Redesigning an antibody against a bacterial Ig-like domain

The target is a bacterial Ig-like domain-containing protein from Bacilli, and the sequence used may be a single domain of it. The site spans strands and loops, with hydrophobic residues such as Val26, Leu32, Phe53 and Tyr99 lying among acidic ones such as Asp30, Glu55 and Asp101.

Target sequence: MTVKESSISTTGLTVIFENNSDEQGVYSEDFLLEEEVEGNWYEVPTIVDEYGFAEPGYELPPSKTEEFTVDWESLYGNLDSGNYRIIKSMANVREPGDYDDYYLAAQFTIE

The binder is an antibody Fv, numbered sequentially along each chain.

Starting design: VH: QVQLQQSGPELEKPGASVKISCKASGYTSIFDYMNWVKQSHGKSLEWIGLIDVGRGLTSYNQKFRGKATLTVDKSSSTAYMDLLSLTSEDSAVYFCARSQPIFGMFEYWGSGTPVTVSS VL: DIELTQSPAIMSASPGEKVTMTCSASSSVSYLHWYQQKSGTSPKRWIYDASTLASGVPGRFSGSGSGNSYSLTISSVEAEDDATYYCQQTSSSPRTFGSGTKVEIK

This is the structural model for those sequences.
């Protein structure tokens, strides 16, 4: 997973998923933001107490590249200048009854 | 092994409140969602809502807004549900259940907490 | 809310019989799951995403369906299959469950 550099704003960005495997990928709208401060990663504070991610899975077929646009404004507001990473979960489905989860991260900078 | 240990049975009067606990042990993930489910005798399961254990974010079934309040103590890996203004209709077994981040299946279930409201 | 209608509510079977139960959704769903619950216990994950068996589920179980019509089949029932089976959708909020199919083994 990488960040589309031209898409970076204080309220969102587009990530690029590339499936270089023979396995079916599945991801959701869920995401987490962290900020790097003095070499350590901290969760970005949310600006709301209630939030529900929609739970449709998006497919990432073998050998495919997909773009996914994230808008975090309602959850995190406008980000300040700094170094961040976006974290997403990906499931790889090998066969019926057999999948595993990964975390995918991509760093980006505001300003 | 993931285990969800719930607090014991409750017997309450109408108008009271009760707080049910659900302590998680074993492996956890960065996306950790605790669901709460009501099961009335002879009725189907009803989803109450969920809490994101890491961020404290909640999502409620509109039917249970004002009835249930979900909270979490990260340091003890314990989720809580408060049931307010109890009536006999709140008599049920209440489960906590951890869900998958992508497919949403409830993979692990607590033992259940029976709540009886005398009328 | 998406309503899930399970049928039948109760069925009896002898060991070795094939049984099939259904779950009908009031509108199309993308994710439908099944749980097994034995009397006095918590539900257990059983079949997820219509057809994928959870770890440890016997191969005599199968699930099928899409959209708004789903089924669970036991090819040859055993005494340990005596339980109530619930379907659940997680495609939209609120998450909803079917009313259950109780399977009684003679």

All structures and binding effects described here come from computation rather than experiment. Each trial alters the template, meaning the best design so far, and is compared with it.

Trial 1 makes heavy-chain G54N+Q100H+F106L. Gly54 grazes target Glu43, Gln100 in CDR-H3 hydrogen-bonds to target Tyr99, and Phe106 has no lasting target contact. Predicted affinity increases, and this becomes the template. His100 rests against Tyr99 and hydrogen-bonds to target Asp101, while Asn54 and Leu106 add little direct contact. A ring that both packs and hydrogen-bonds may suit this spot, though its contribution is not isolated.

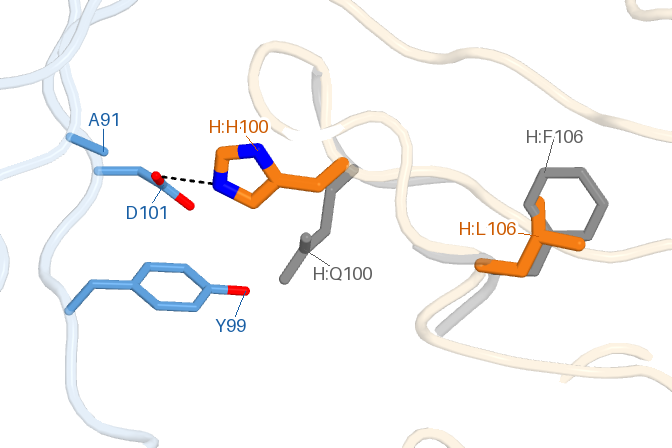
Heavy-chain Q100H and F106L near target Tyr99 and Asp101, with old side chains gray, new ones orange and target residues blue. Each close-up shows one of several predicted models, with close polar atoms joined by dashes; a bond that most other predictions lack is treated as absent in the text.

Trial 2 combines heavy-chain F31R+Y33W with light-chain Y48F+L53H. In CDR-H1, Phe31 fits against target Asp30, Phe31, Leu32, Ile87, Lys88, Ser89 and Tyr103, while Tyr33 hydrogen-bonds to Asp30 and touches target Phe53. Light-chain Tyr48 meets target Tyr99, and Leu53 skims target Pro96 and Gly97. Predicted binding is weaker. Arg31 forms a salt bridge with Asp30 but loses target Phe31, Ile87 and Lys88, and Trp33 lacks the old hydrogen bond. The light-chain contacts persist, so these CDR-H1 losses are the likelier cause.

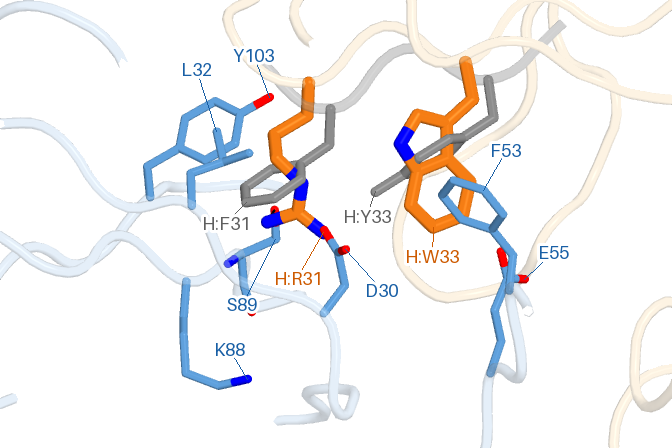
Heavy-chain F31R and Y33W beside target Asp30, Leu32, Phe53 and Ser89.

Trial 3 pairs heavy-chain F31W+N54T with light-chain Y48K. Phe31 occupies the patch around target Leu32 and Ile87, Asn54 brushes target Glu43, and Tyr48 lies against target Tyr99. The combination is computed to be unfavorable. Thr54 reaches Leu32 and Lys48 still meets Tyr99, but Trp31 loses target Ile87 and Ser89, perhaps because the larger ring fits less well.

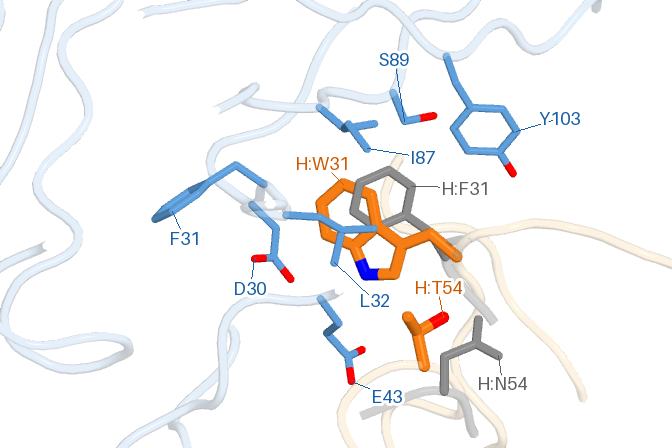
Heavy-chain F31W and N54T with target Leu32, Glu43, Ile87 and Ser89.

Trial 4 tests heavy-chain Y33T+R55L+F103Y. Tyr33 contacts target Asp30 and Phe53, and Phe103 covers target Val26, Ala91 and Tyr99. Arg55 in CDR-H2 forms a salt bridge with Asp30, lies against target Leu32, and hydrogen-bonds to target Tyr76 and the backbone of target Phe31. The substitutions are predicted to destabilize the complex. The antibody sits differently, with Thr33 and Leu55 disengaged and heavy-chain Tyr103 moved to target Leu32, Ile87 and Tyr103. Removing two partners of Asp30 plausibly loosens the original arrangement.

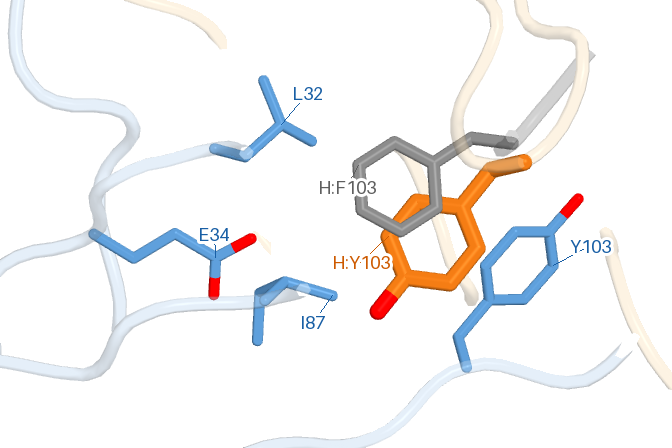
Heavy-chain F103Y near target Leu32, Ile87 and Tyr103, with the old binder laid onto the new pose.

Trial 5 introduces heavy-chain I30Y+F31I+I102V. Ile30 touches target Leu32 and Tyr103, Phe31 fills the neighboring patch, and Ile102 spans target Val26 to Ser28 and Ser89 to Ala91. Predicted affinity decreases. Tyr30 adds target Ile87, but Ile31 no longer reaches Ile87, Lys88 or Ser89, and Val102 keeps only target Val26 and Tyr27. The smaller side chains probably leave too much surface uncovered.

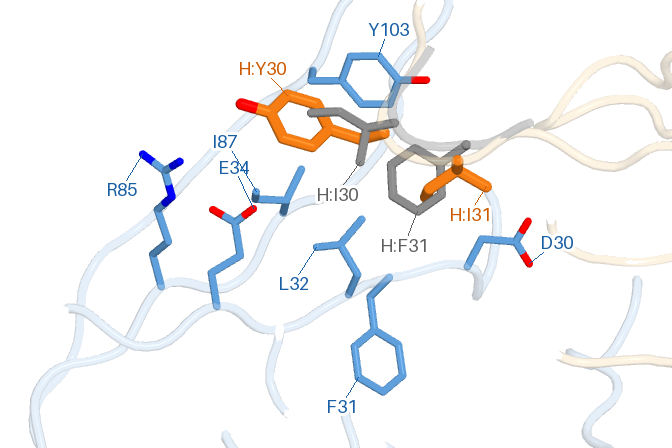
Heavy-chain F31I and I30Y against target Phe31, Leu32, Ile87 and Tyr103.

Trial 6 makes heavy-chain Y33R+V53L+I102W+F103Y. Tyr33 engages target Asp30 and Phe53, Val53 has no steady partner, and Ile102 and Phe103 share the surface around target Val26 and Ala91. Predicted binding is stronger, so all four substitutions enter the template. Arg33 forms salt bridges with target Asp30 and Glu55. Trp102 covers target Val26, Ala91, Tyr99 and Asp101, while heavy-chain Tyr103 reaches target Gly57 and makes a backbone hydrogen bond with Glu55. Leu53 remains uninvolved. Charge pairing and broad aromatic packing could both contribute.

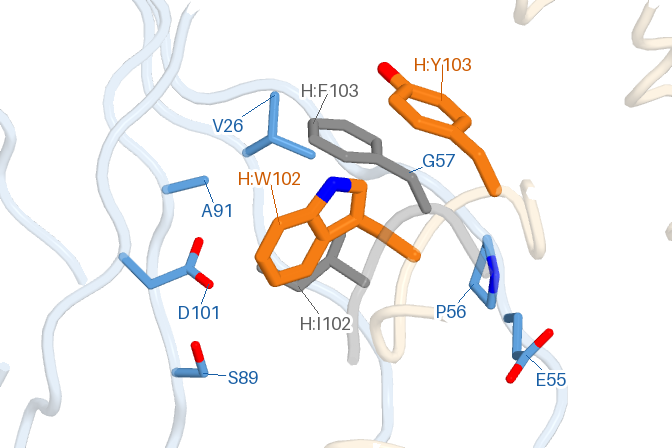
Heavy-chain I102W and F103Y among target Val26, Glu55, Gly57, Ala91 and Asp101.

Trial 7 applies heavy-chain N54G+W102I+Y103W. Asn54 now hydrogen-bonds to target Glu43, Trp102 extends from target Val26 to Asp101, and Tyr103 pairs with the backbone of target Glu55. The change is computed to be unfavorable. Gly54 cannot keep the side-chain hydrogen bond, Ile102 gives up target Tyr99 and Asp101, and Trp103 moves toward target Val93 and Tyr99, losing the Glu55 link. Any of these losses could matter.

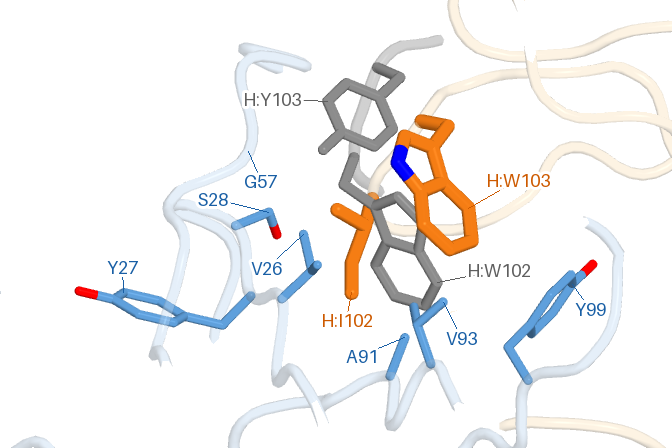
Heavy-chain W102I and Y103W with target Val26, Ala91, Val93 and Tyr99.

Trial 8 joins heavy-chain R55N to light-chain Y31F+L53Q. Arg55 holds its network around target Asp30 and Tyr76, Tyr31 touches target Pro56 and hydrogen-bonds to the Gly57 backbone, and Leu53 grazes target Pro96 and Gly97. Predicted binding is much weaker. No reliable placement of the antibody emerges, so new contacts cannot be read. Losing the arginine's charge and reach, or the tyrosine's hydroxyl, might be responsible.

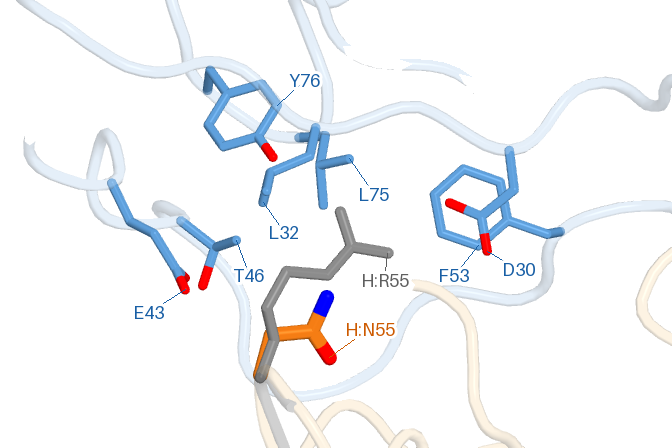
Heavy-chain R55N laid onto the earlier pose, near target Asp30, Leu32 and Tyr76.

Trial 9 combines heavy-chain R55V+H100S with light-chain Y48N. Arg55 pairs with target Asp30, His100 now only skims target Glu55, Tyr99 and Asp101, and Tyr48 hydrogen-bonds to the backbone of target Gly97. Predicted affinity decreases sharply. The binding position is again uncertain. Valine can make none of Arg55's polar side-chain bonds, a possible cause that is entangled with the other substitutions.

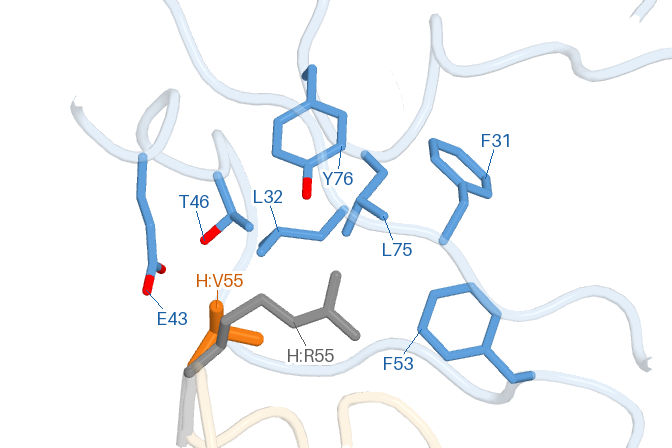
Heavy-chain R55V laid onto the earlier pose, beside target Phe31, Leu32 and Tyr76.

Trial 10 makes heavy-chain R55H alone, replacing the side chain that links target Asp30, Phe31, Leu32, Phe53 and Tyr76. It is predicted to destabilize the complex. His55 keeps Leu32 and the Tyr76 hydrogen bond and adds target Thr46, but loses the Asp30 salt bridge and the bond to the Phe31 backbone. Shorter and mostly neutral, histidine seems only a partial replacement.

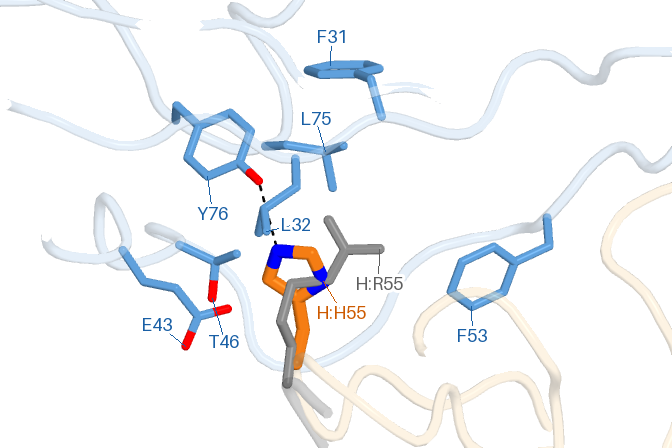
Heavy-chain R55H with target Phe31, Leu32, Thr46 and Tyr76.

Trial 11 tests heavy-chain I30L+R55D with light-chain L53I+R95N. Ile30 lies on target Tyr103, Arg55 pairs with target Asp30, Leu53 brushes target Pro96 and Gly97, and Arg95 in CDR-L3 forms a salt bridge with target Glu55. The set is computed to be strongly unfavorable. The antibody relocates: Leu30 meets target Ser28, Asp55 grazes target Tyr99, Ile53 binds along target Trp41 to Glu43, and Asn95 is disengaged. Trading two positive charges for an acid and an amide probably suits this acidic site poorly.

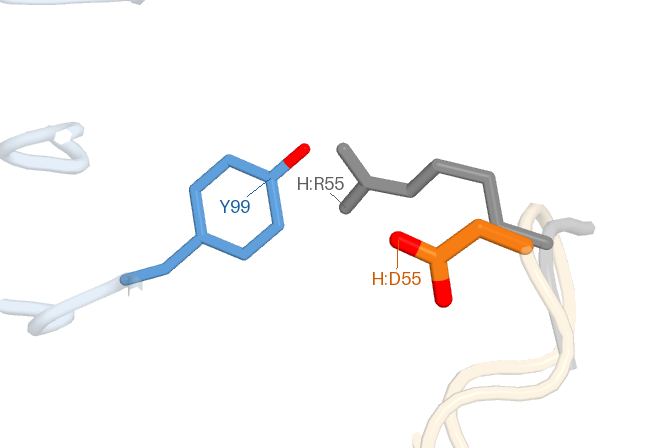
Heavy-chain R55D near target Tyr99, with the old binder laid onto the new pose.

Trial 12 makes only heavy-chain R55A, trimming the side chain that reaches target Asp30, Phe31 and Tyr76. Predicted binding is far weaker. Ala55 has no stable target contact, and heavy-chain Phe31 also loses target Ile87. The larger penalty than with histidine suggests that the packing and Tyr76 hydrogen bond matter alongside the charge.

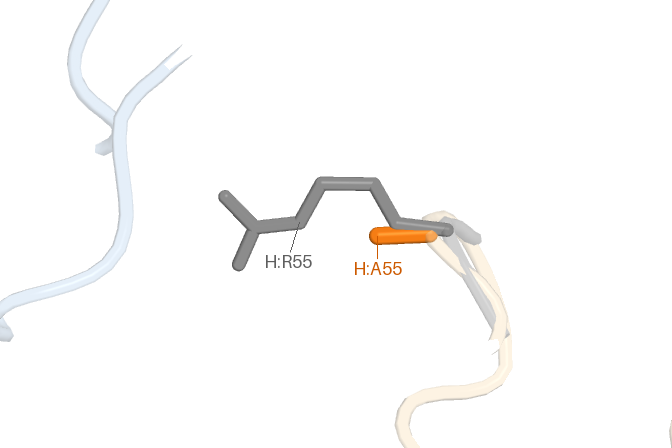
Heavy-chain R55A, with the old binder laid onto the new pose and no target residue close enough to draw.

Trial 13 makes light-chain L53I, where the CDR-L2 leucine just reaches target Pro96 and Gly97. Predicted affinity is essentially unchanged, and the template stays. Ile53 touches the same residues just as lightly, as might be expected of a conservative swap at the rim. This substitution is therefore unlikely to explain trial 11.

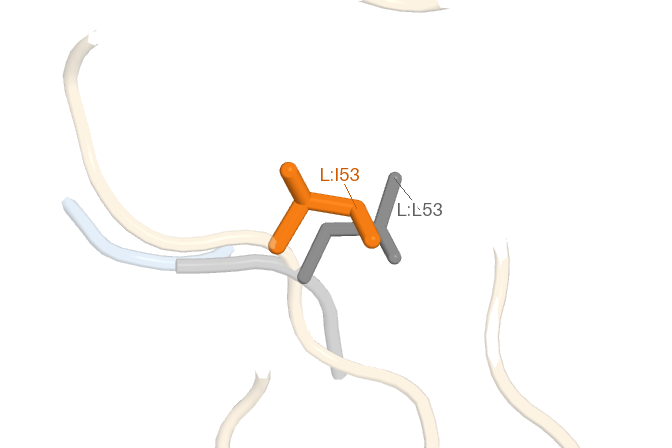
Light-chain L53I, with no target residue close enough to draw.

Trial 14 introduces heavy-chain I30K. Ile30 rests on target Tyr103 and hydrogen-bonds to it through its own backbone. The substitution is predicted to stabilize the complex and joins the template. Lys30 keeps both interactions, lies against target Leu32 and forms a salt bridge with target Glu34. Lysine probably fits because its hydrocarbon stem can pack while its charged tip approaches an acid.

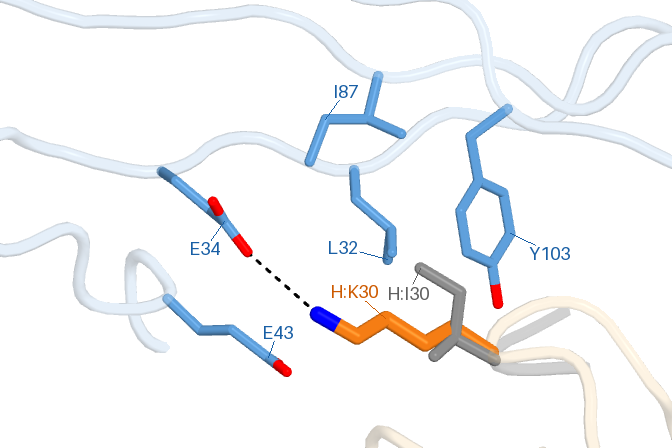
Heavy-chain I30K beside target Leu32, Glu34 and Tyr103.

Trial 15 applies light-chain Y48K+A54I+P94T. Framework Tyr48 contacts target Gly97 and Tyr99, Ala54 skims target Pro96 and Gly97, and Pro94 has no steady partner. Predicted affinity increases, giving a new template. None of the new side chains makes substantial target contact. Heavy-chain His100 and Trp102 settle against Tyr99, but Lys30 loses its salt bridge with target Glu34, so the contacts do not clearly explain the gain. Y48K also appeared in trial 3, and its own effect remains unresolved.

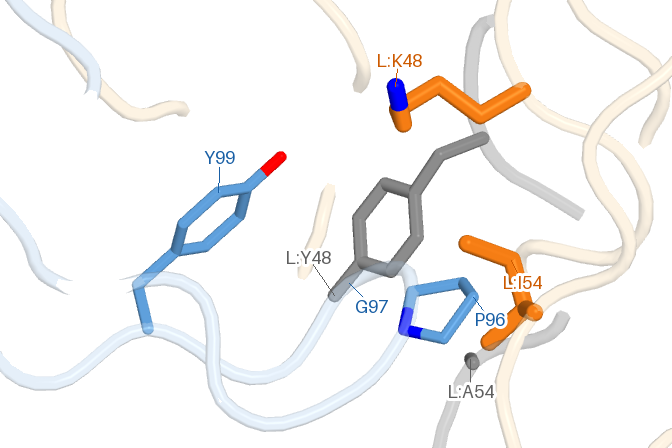
Light-chain Y48K and A54I near target Pro96, Gly97 and Tyr99.

Trial 16 makes heavy-chain R55T+T58A+H100S. Arg55 binds target Asp30 and Tyr76, Thr58 makes backbone hydrogen bonds with target Asp49 and Tyr51, and His100 leans on target Tyr99. The substitutions are predicted to destabilize the complex severely. No dependable binding arrangement is found. Since alanine can still make backbone bonds, the missing arginine is the leading suspect, in keeping with trial 12.

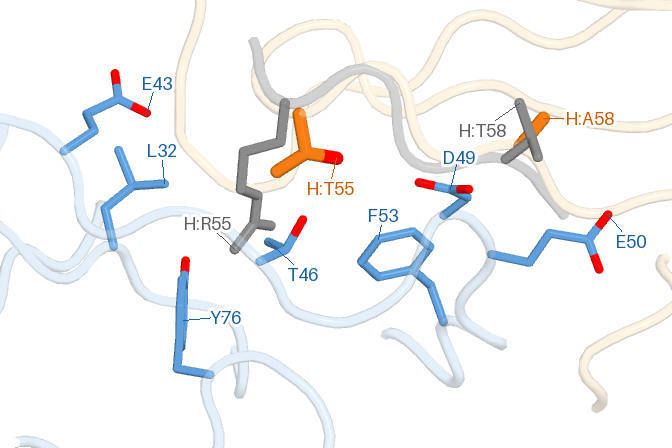
Heavy-chain R55T and T58A laid onto the earlier pose, near target Leu32, Asp49 and Tyr76.

Trial 17 tests heavy-chain W102K. The tryptophan spreads over target Val26, Tyr27, Ser28, Ser89, Ala91, Tyr99 and Asp101. Predicted binding is much weaker. Lys102 gains a salt bridge with Asp101 and a hydrogen bond to Ser89, but loses Ser28 and Tyr99, and heavy-chain His100 also leaves Tyr99. The new bonds apparently cannot repay the loss of a broad ring and the cost of putting a charge against a partly hydrophobic surface.

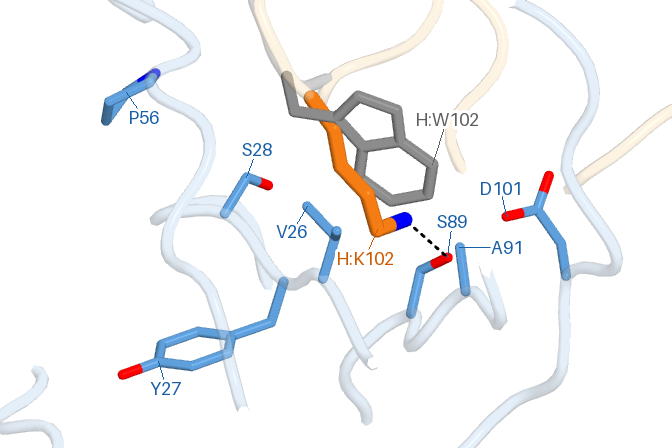
Heavy-chain W102K among target Val26, Ser28, Ser89, Ala91 and Asp101.

Trial 18 combines heavy-chain Y27H+F31W+H100M. Tyr27 touches target Asp101, Phe31 fills the patch around target Leu32 and Ile87, and His100 lies on target Tyr99. Predicted affinity decreases, and the template stands. His27 hydrogen-bonds to Asp101, but Trp31 loses target Phe31 and Met100 no longer rests on Tyr99. Either packing loss could account for the decline.

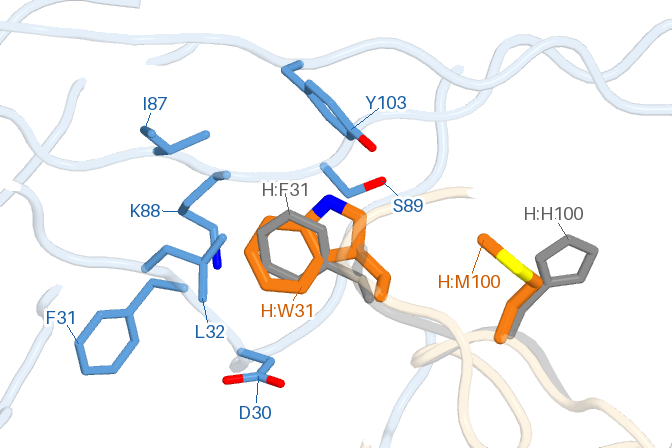
Heavy-chain F31W and H100M, with target Phe31, Leu32, Ile87 and Tyr103.

The best design overall is the template from trial 15. It carries heavy-chain I30K+Y33R+V53L+G54N+Q100H+I102W+F103Y+F106L and light-chain Y48K+A54I+P94T. Its interface is modelled with confidence, and its predicted binding is far stronger than that of the starting design.

Final design: VH: QVQLQQSGPELEKPGASVKISCKASGYTSKFDRMNWVKQSHGKSLEWIGLIDLNRGLTSYNQKFRGKATLTVDKSSSTAYMDLLSLTSEDSAVYFCARSHPWYGMLEYWGSGTPVTVSS VL: DIELTQSPAIMSASPGEKVTMTCSASSSVSYLHWYQQKSGTSPKRWIKDASTLISGVPGRFSGSGSGNSYSLTISSVEAEDDATYYCQQTSSSTRTFGSGTKVEIK

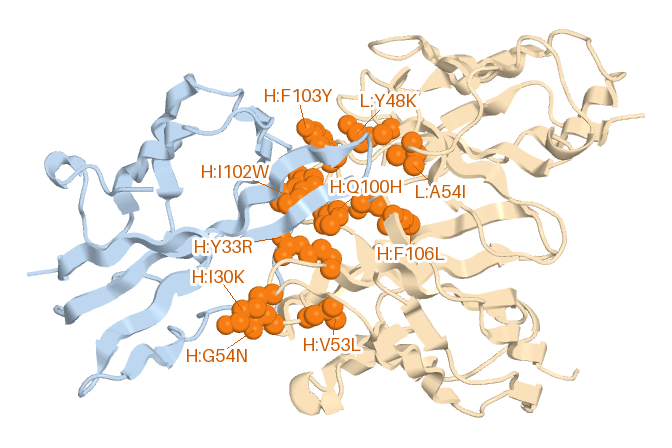
The whole final complex, with the target pale blue, the binder pale orange and side chains that differ from the start as orange spheres.

For this target, the predictions favor long, positively charged side chains facing the acids and aromatic rings over the hydrophobic patches. The clearest preferences, each supported by single substitutions, are heavy-chain Arg55 for the network around target Asp30 and Tyr76, heavy-chain Trp102 over lysine for the surface from target Val26 to Tyr99, and heavy-chain Lys30 over isoleucine beside target Leu32, Glu34 and Tyr103.

Evidence from combined substitutions also favors heavy-chain Phe31 against target Leu32 and Ile87, heavy-chain Arg33 between target Asp30 and Glu55, heavy-chain His100 on target Tyr99, and heavy-chain Tyr103 along target Glu55 and Gly57. Light-chain Arg95 supplies another salt bridge to Glu55, and the backbone of heavy-chain Thr58 pairs with target Asp49 and Tyr51 in the final model.

The predictions discourage shortening or neutralizing heavy-chain Arg55 and, less conclusively, resizing heavy-chain Phe31. They also argue against trading an aromatic ring for a charge simply because an acid is nearby: positive charge is favored where the packing is preserved.